# Nanobody design against a putative pterin-4-alpha-carbinolamine dehydratase

The target is a putative pterin-4-alpha-carbinolamine dehydratase from Micrococcaceae.

Target sequence: MDDAAHPDGIHAVDPQGQDALAAAVAGLPDWRLIGDRLVASYRFRGAPPAVAFIGTVGALAEELGHHPDLDWRYNTVHLASTTHDAGGRVTGKDLALARAVSEAAQAAGAKVVTGDRSGP

Starting nanobody, numbered sequentially rather than by an antibody scheme: EVQLVESGGGVVQPGGSLRLSCVASRIGYRLGIMAWYRQTPGNQRDWLATILRSGMSRYADSVKGRFTVSRDNAKNTVYLQMNSLRPEDTALYYCRDLKYDYWGQGTLVTVSS

Modelled complex:
Amino acid sequence: MDDAAHPDGIHAVDPQGQDALAAAVAGLPDWRLIGDRLVASYRFRGAPPAVAFIGTVGALAEELGHHPDLDWRYNTVHLASTTHDAGGRVTGKDLALARAVSEAAQAAGAKVVTGDRSGP
Amino acid sequence: EVQLVESGGGVVQPGGSLRLSCVASRIGYRLGIMAWYRQTPGNQRDWLATILRSGMSRYADSVKGRFTVSRDNAKNTVYLQMNSLRPEDTALYYCRDLKYDYWGQGTLVTVSS
């Protein structure tokens, strides 16, 4: 569910232009902008903690009203987020999701996988 | 605009306890996914705990077992109960609404004899 109808008219701030988007993404070290999508990958010690993390991501997505693409591969979870009804671009919804997921990943002891998607 | 306001900081001896509160300045604003951070001079803010509206919460390893985040949605308030305080817990403590990326001004906690 999109929180566009917040009681006082407040919603997640959308980046305005390429520079604002780059600045917002710089504040999210786990995430990279690939095309029109925010992407991050997290590696766990095994499949059970990866599955638990997926459950946490689901709870966050439900609360925020915004859901990522998710690809689970054994001990690794790959996430991609874009706003389809905004023409497939990154908006404040994607940034809010990425912030919440990053903190959940840290709490779960995940290793951030940067630029390397092949296993160990 | 919306301002988050922390309170409950102060000076306490090692082993003591404090309870921090976080509220929003605007009537009608509902706190979303809320997190607590702390900061010492010259360092980045350290994440401590996050709590969803449902009450589901997660903690940094450094504070697990000593700190508890909680919320009262009817009062639109989030709390951080800090027990067994140590001198290393001395910091400025902030709350943050993760959805909108709003921060409070911070409340100072000093743990010293």

Every structure and every effect on binding here is predicted by computer, not measured.

## CDR3 and CDR2 at the target's helices

Round 1. K99H replaces binder Lys99, which forms a salt bridge with target Asp3, touches target Leu64 and makes a backbone hydrogen bond with target Arg99. Is the variant predicted to bind more or less tightly than the parent sequence, the best design so far?

Result: Far less tightly. No reliable pose emerges, perhaps because histidine lacks lysine's reach and steady positive charge.

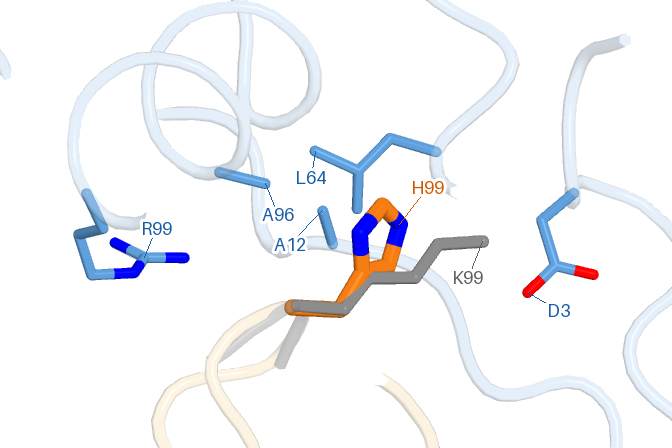
K99H overlaid on the parent's pose, with the old side chain gray, the new one orange, and target Asp3, Ala12, Leu64, Ala96 and Arg99 blue. In every panel, a dashed line is a polar contact in that particular model; the text counts only contacts that most of the models share.

Round 2. K99M replaces the same lysine beside target Asp3 and Leu64. Does it benefit predicted binding?

Result: No, it is very detrimental, and the binder's placement is uncertain. Methionine is long and flexible but neutral, which suggests that lysine's charge matters.

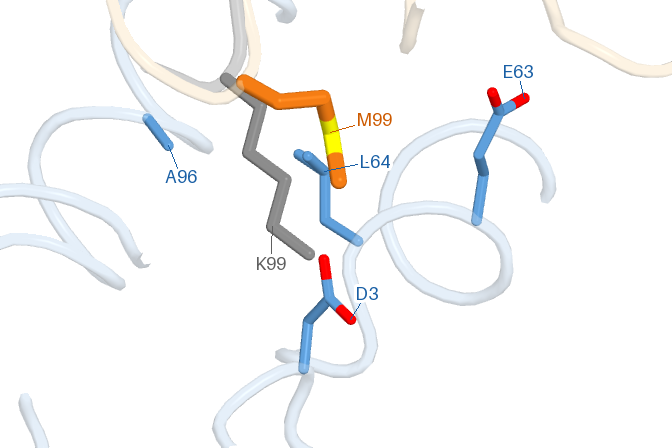
K99M overlaid on the parent's pose, with target Asp3, Glu63, Leu64 and Ala96.

Round 3. Binder Leu52 rests against target Ala59, Leu60 and Glu63. What outcome would you anticipate from L52W?

Result: A steep decline in predicted binding. The complex cannot be modelled confidently, possibly because tryptophan is too bulky to lie against this helix.

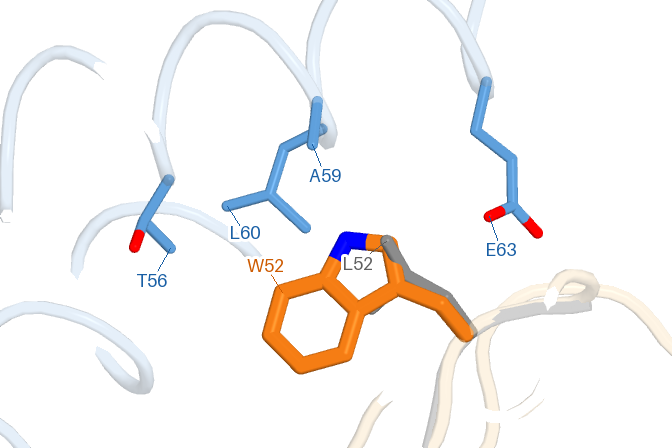
L52W overlaid on the parent's pose, with target Thr56, Ala59, Leu60 and Glu63.

Round 4. Binder Leu98 touches target Glu103 and makes a backbone hydrogen bond with target Arg99. Is the L98K variant expected to bind worse?

Result: Yes, much worse, with no dependable pose. Lysine may be repelled by target Arg99 and binder Arg96, which already sit close together.

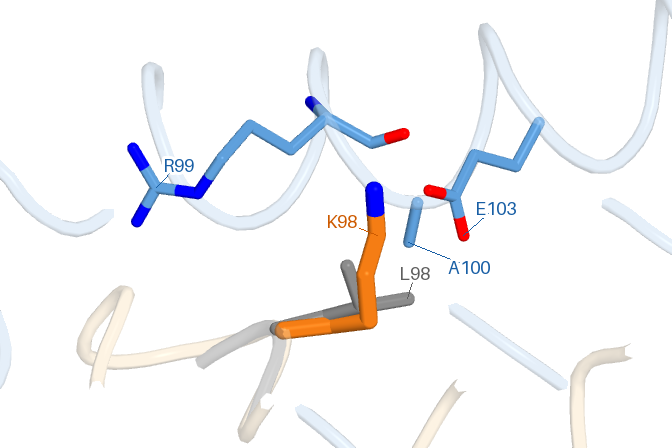
L98K overlaid on the parent's pose, with target Arg99, Ala100 and Glu103.

Round 5. Binder Tyr59 has no lasting contact with the target. Does predicted binding go down after Y59G?

Result: Yes, it goes down, and the pose becomes uncertain. Contacts do not explain this, though glycine might loosen CDR2.

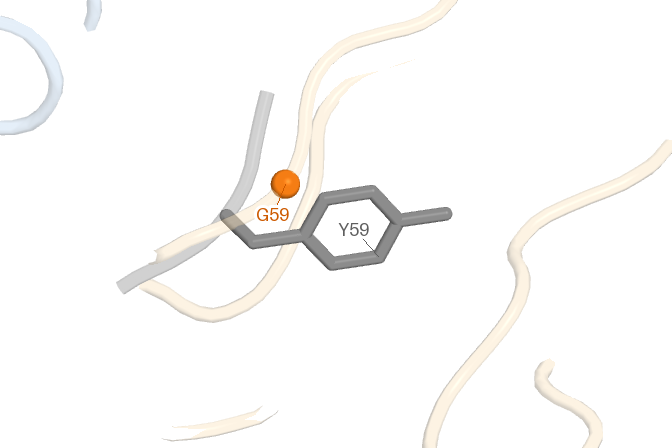
Y59G, with no target residue near enough to draw.

Round 6. R58V+L98M changes two binder residues. Arg58 hydrogen-bonds to target Thr56 and touches target Ala104 and Ala107, while Leu98 meets target Arg99 and Glu103. Is modelled binding tighter or looser?

Result: Tighter, and this becomes the parent sequence. Binder Val58 touches only target Ala107. Binder Met98 keeps leucine's contacts and adds packing against target Arg99, while binder Arg96 loses its salt bridge to target Glu103. A flexible, uncharged chain may suit the long side chains of this helix, but neither change can be credited alone.

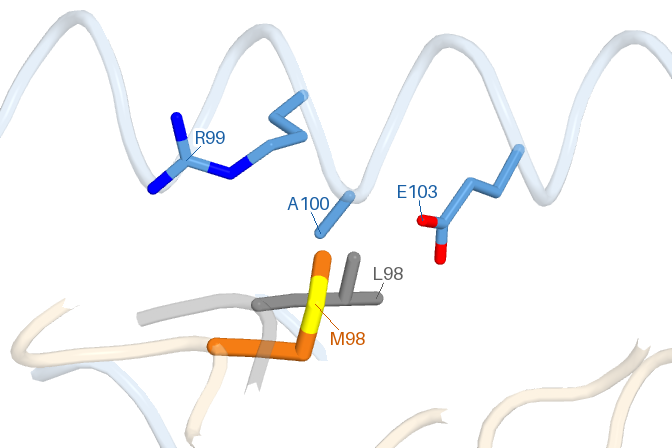
L98M, with target Arg99, Ala100 and Glu103.

## Around CDR2

Round 7. Binder Thr50 hydrogen-bonds to target Glu103, and binder Leu52 covers target Ala59, Leu60 and Glu63. Can T50R+L52V be regarded as beneficial?

Result: No, it is predicted to be highly detrimental, leaving no trustworthy pose. Arginine may crowd the interface or valine may fall short of the helix; their effects cannot be separated.

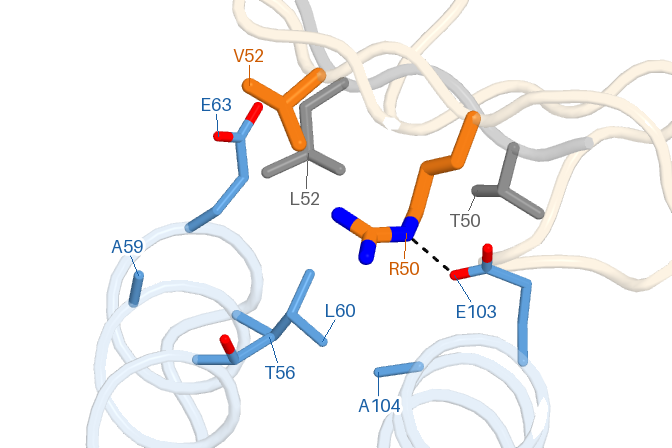
T50R+L52V, with target Thr56, Ala59, Leu60, Glu63, Glu103 and Ala104.

Round 8. L52G removes the binder side chain lying on target Ala59, Leu60 and Glu63. What would you expect?

Result: A decline in predicted binding. The glycine only grazes target Glu63, and the binder shifts. Binder Ser54 gains a hydrogen bond to that glutamate, binder Ile33 loses contact with it, and binder Met56 reaches target Leu60. The new contacts apparently cannot replace leucine's packing.

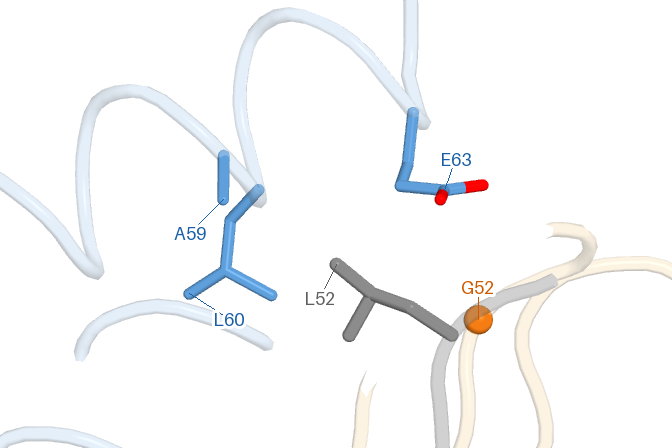
L52G, with target Ala59, Leu60 and Glu63.

Round 9. L52R puts a positive charge in place of the same leucine, next to target Glu63. Is the variant predicted to bind worse?

Result: Yes, worse. Arginine touches target Leu60 and Glu63 without forming a salt bridge, and neither it nor binder Met56 now meets target Ala59. This patch seems to prefer nonpolar packing.

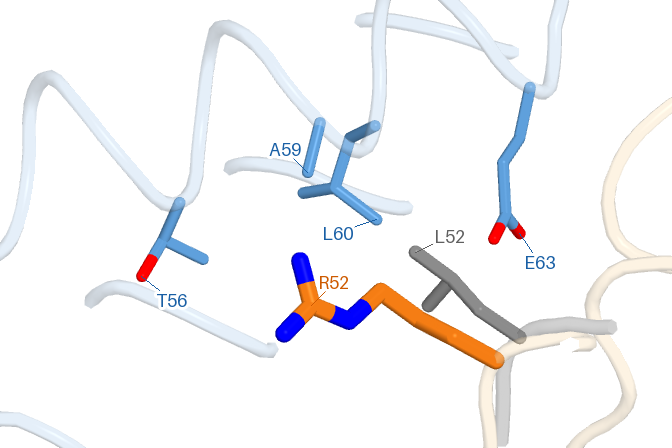
L52R, with target Thr56, Ala59, Leu60 and Glu63.

Round 10. Binder Met56 lies against target Thr56 and Ala59, and binder Asp101 against target Arg99. Does computed binding fall after M56D+D101E?

Result: Yes, sharply. Binder Glu101 forms a salt bridge with target Arg99, but binder Asp56 holds no consistent contact. Losing methionine's packing may outweigh the new bridge, although neither change is tested alone.

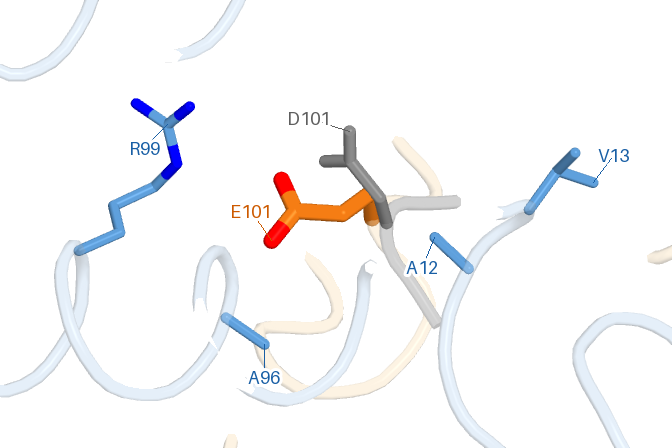
D101E, with target Ala12, Val13, Ala96 and Arg99.

Round 11. Binder Ser57 makes no persistent contact with the target. Is the S57T variant predicted to bind more or less tightly?

Result: More tightly, so S57T joins the parent sequence. Threonine makes no persistent contact either, leaving the gain unexplained. Its branched side chain might steady CDR2.

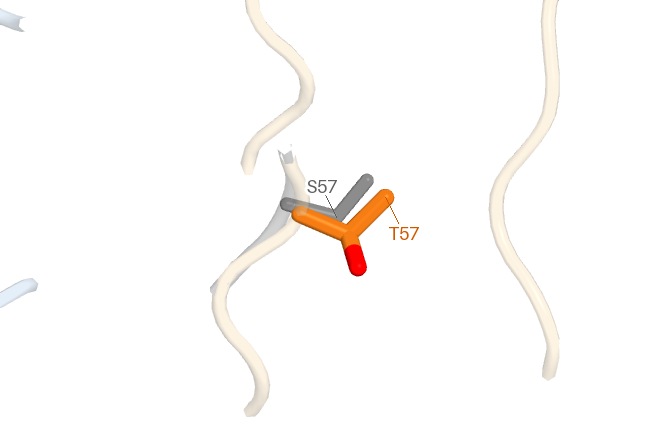
S57T, with no target residue near enough to draw.

## CDR1 and the neighboring loops

Round 12. Binder Ile33 touches target Leu64. Is I33F beneficial for predicted binding?

Result: No, it is detrimental. The ring spreads over target Leu60, Glu63, Leu64 and Ala100. Binder Arg53 gains a salt bridge to target Glu63, but binder Ser54 loses its backbone hydrogen bond there. The extra bulk may nudge CDR2 out of place.

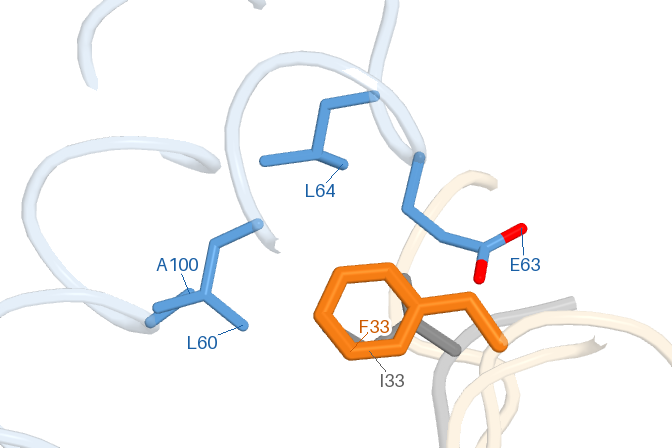
I33F, with target Leu60, Glu63, Leu64 and Ala100.

Round 13. Binder Tyr102 only brushes target Ile10. What would you anticipate from Y102T?

Result: A large decline in modelled binding. Threonine has no stable target contact, binder Tyr100 picks up target Ala12, and binder Ser54 loses its backbone hydrogen bond with target Glu63. So slight a direct contact hardly explains the drop; the tyrosine may support the shape of CDR3.

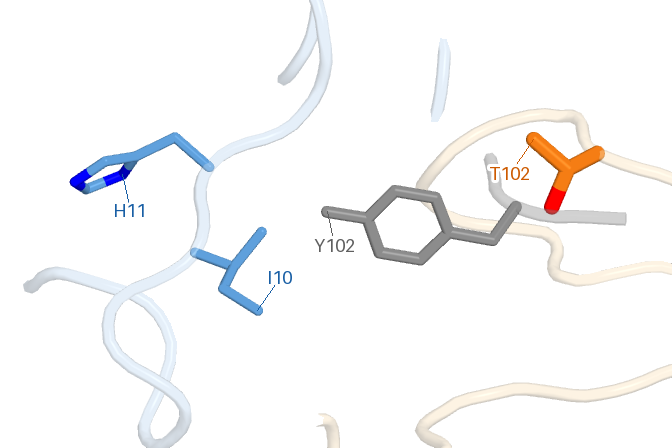
Y102T, with target Ile10 and His11.

Round 14. L52F puts an aromatic ring where binder Leu52 meets target Ala59, Leu60 and Glu63. Is the variant expected to bind worse?

Result: Yes, far worse. As with tryptophan, no convincing pose appears, suggesting that a nonpolar side chain here also needs the proper size and shape.

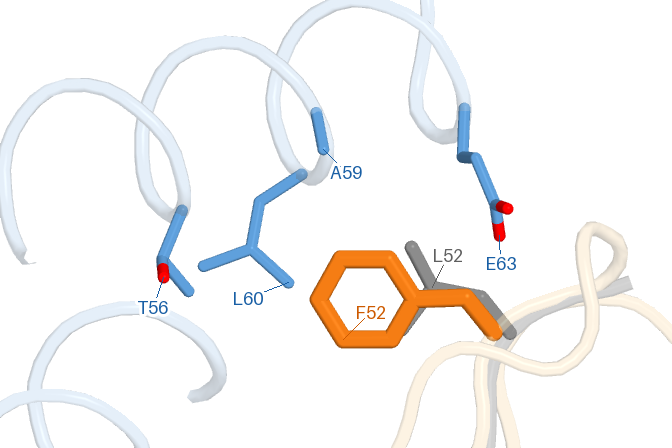
L52F, with target Thr56, Ala59, Leu60 and Glu63.

Round 15. I33V trims one carbon from binder Ile33, which sits against target Leu64. Does predicted binding go down?

Result: No, it goes up, and I33V enters the parent sequence. Valine touches both Glu63 and Leu64 of the target, perhaps because a smaller side chain lets the helix settle closer.

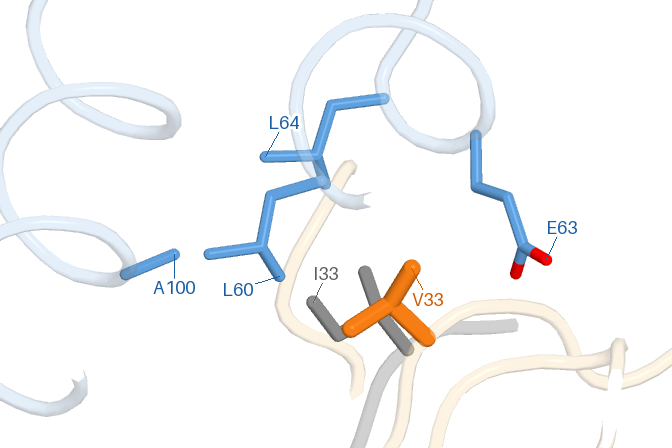
I33V, with target Leu60, Glu63, Leu64 and Ala100.

Round 16. V33M lengthens binder Val33, which contacts target Glu63 and Leu64. Is modelled binding tighter or looser?

Result: Looser. Methionine adds contact with target Leu60 and a backbone hydrogen bond with target Glu63, and binder Lys99 regains its salt bridge to target Asp3. However, binder Ser54 loses its backbone bond with target Glu63, and binder Met56 leaves target Thr56. Like phenylalanine, methionine may displace CDR2.

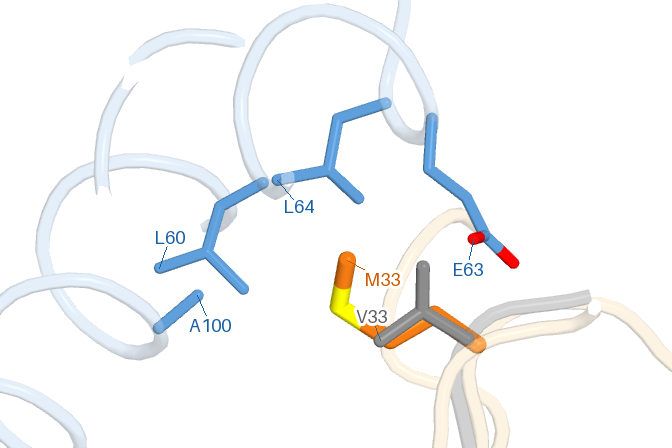
V33M, with target Leu60, Glu63, Leu64 and Ala100.

## The whole interface

The best design comes from round 15 and carries I33V+S57T+R58V+L98M. It is predicted to bind far better than the starting nanobody, and its interface is modelled with confidence.

Final sequence: EVQLVESGGGVVQPGGSLRLSCVASRIGYRLGVMAWYRQTPGNQRDWLATILRSGMTVYADSVKGRFTVSRDNAKNTVYLQMNSLRPEDTALYYCRDMKYDYWGQGTLVTVSS

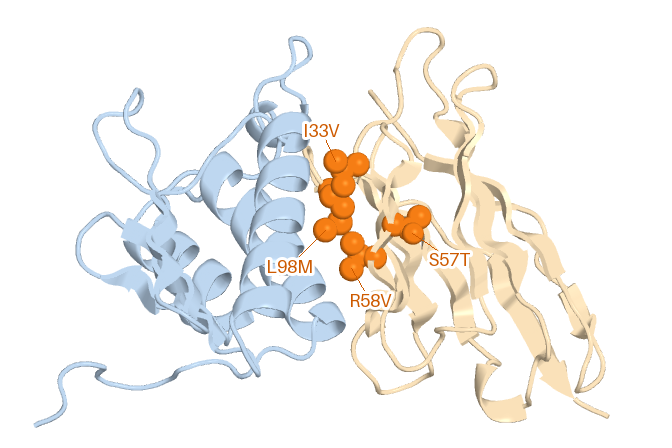
The final complex, with the target pale blue, the binder pale orange and the side chains changed by I33V+S57T+R58V+L98M as orange spheres.

What does this target want from a binder? Along the target helix from Thr56 to Leu64, the predictions favor nonpolar side chains of closely matched size. The binder does best with a small valine at 33 and with leucine at 52, where glycine, arginine and both aromatic replacements fare worse. Binder Met56 covers target Thr56, while binder Arg53 and Ser54 hold target Glu63 through backbone hydrogen bonds.

On the target helix from Arg99 to Ala107, the favored design has uncharged methionine at binder position 98, introduced together with valine at 58 and now resting on target Ala100. Binder Tyr37 and Trp47 hydrogen-bond to target Glu103, binder Lys64 bonds to the backbone of target Ala107, and binder Asp101 pairs with target Arg99. Binder Tyr100 covers the target loop at Ile10 and His11.

The predictions also favor keeping binder Lys99, although its salt bridge is absent from the final model. They disfavor lysine at binder position 98, extra bulk at 33 even when it adds contacts, and small replacements for binder Tyr59 and Tyr102, however little those rings touch the target.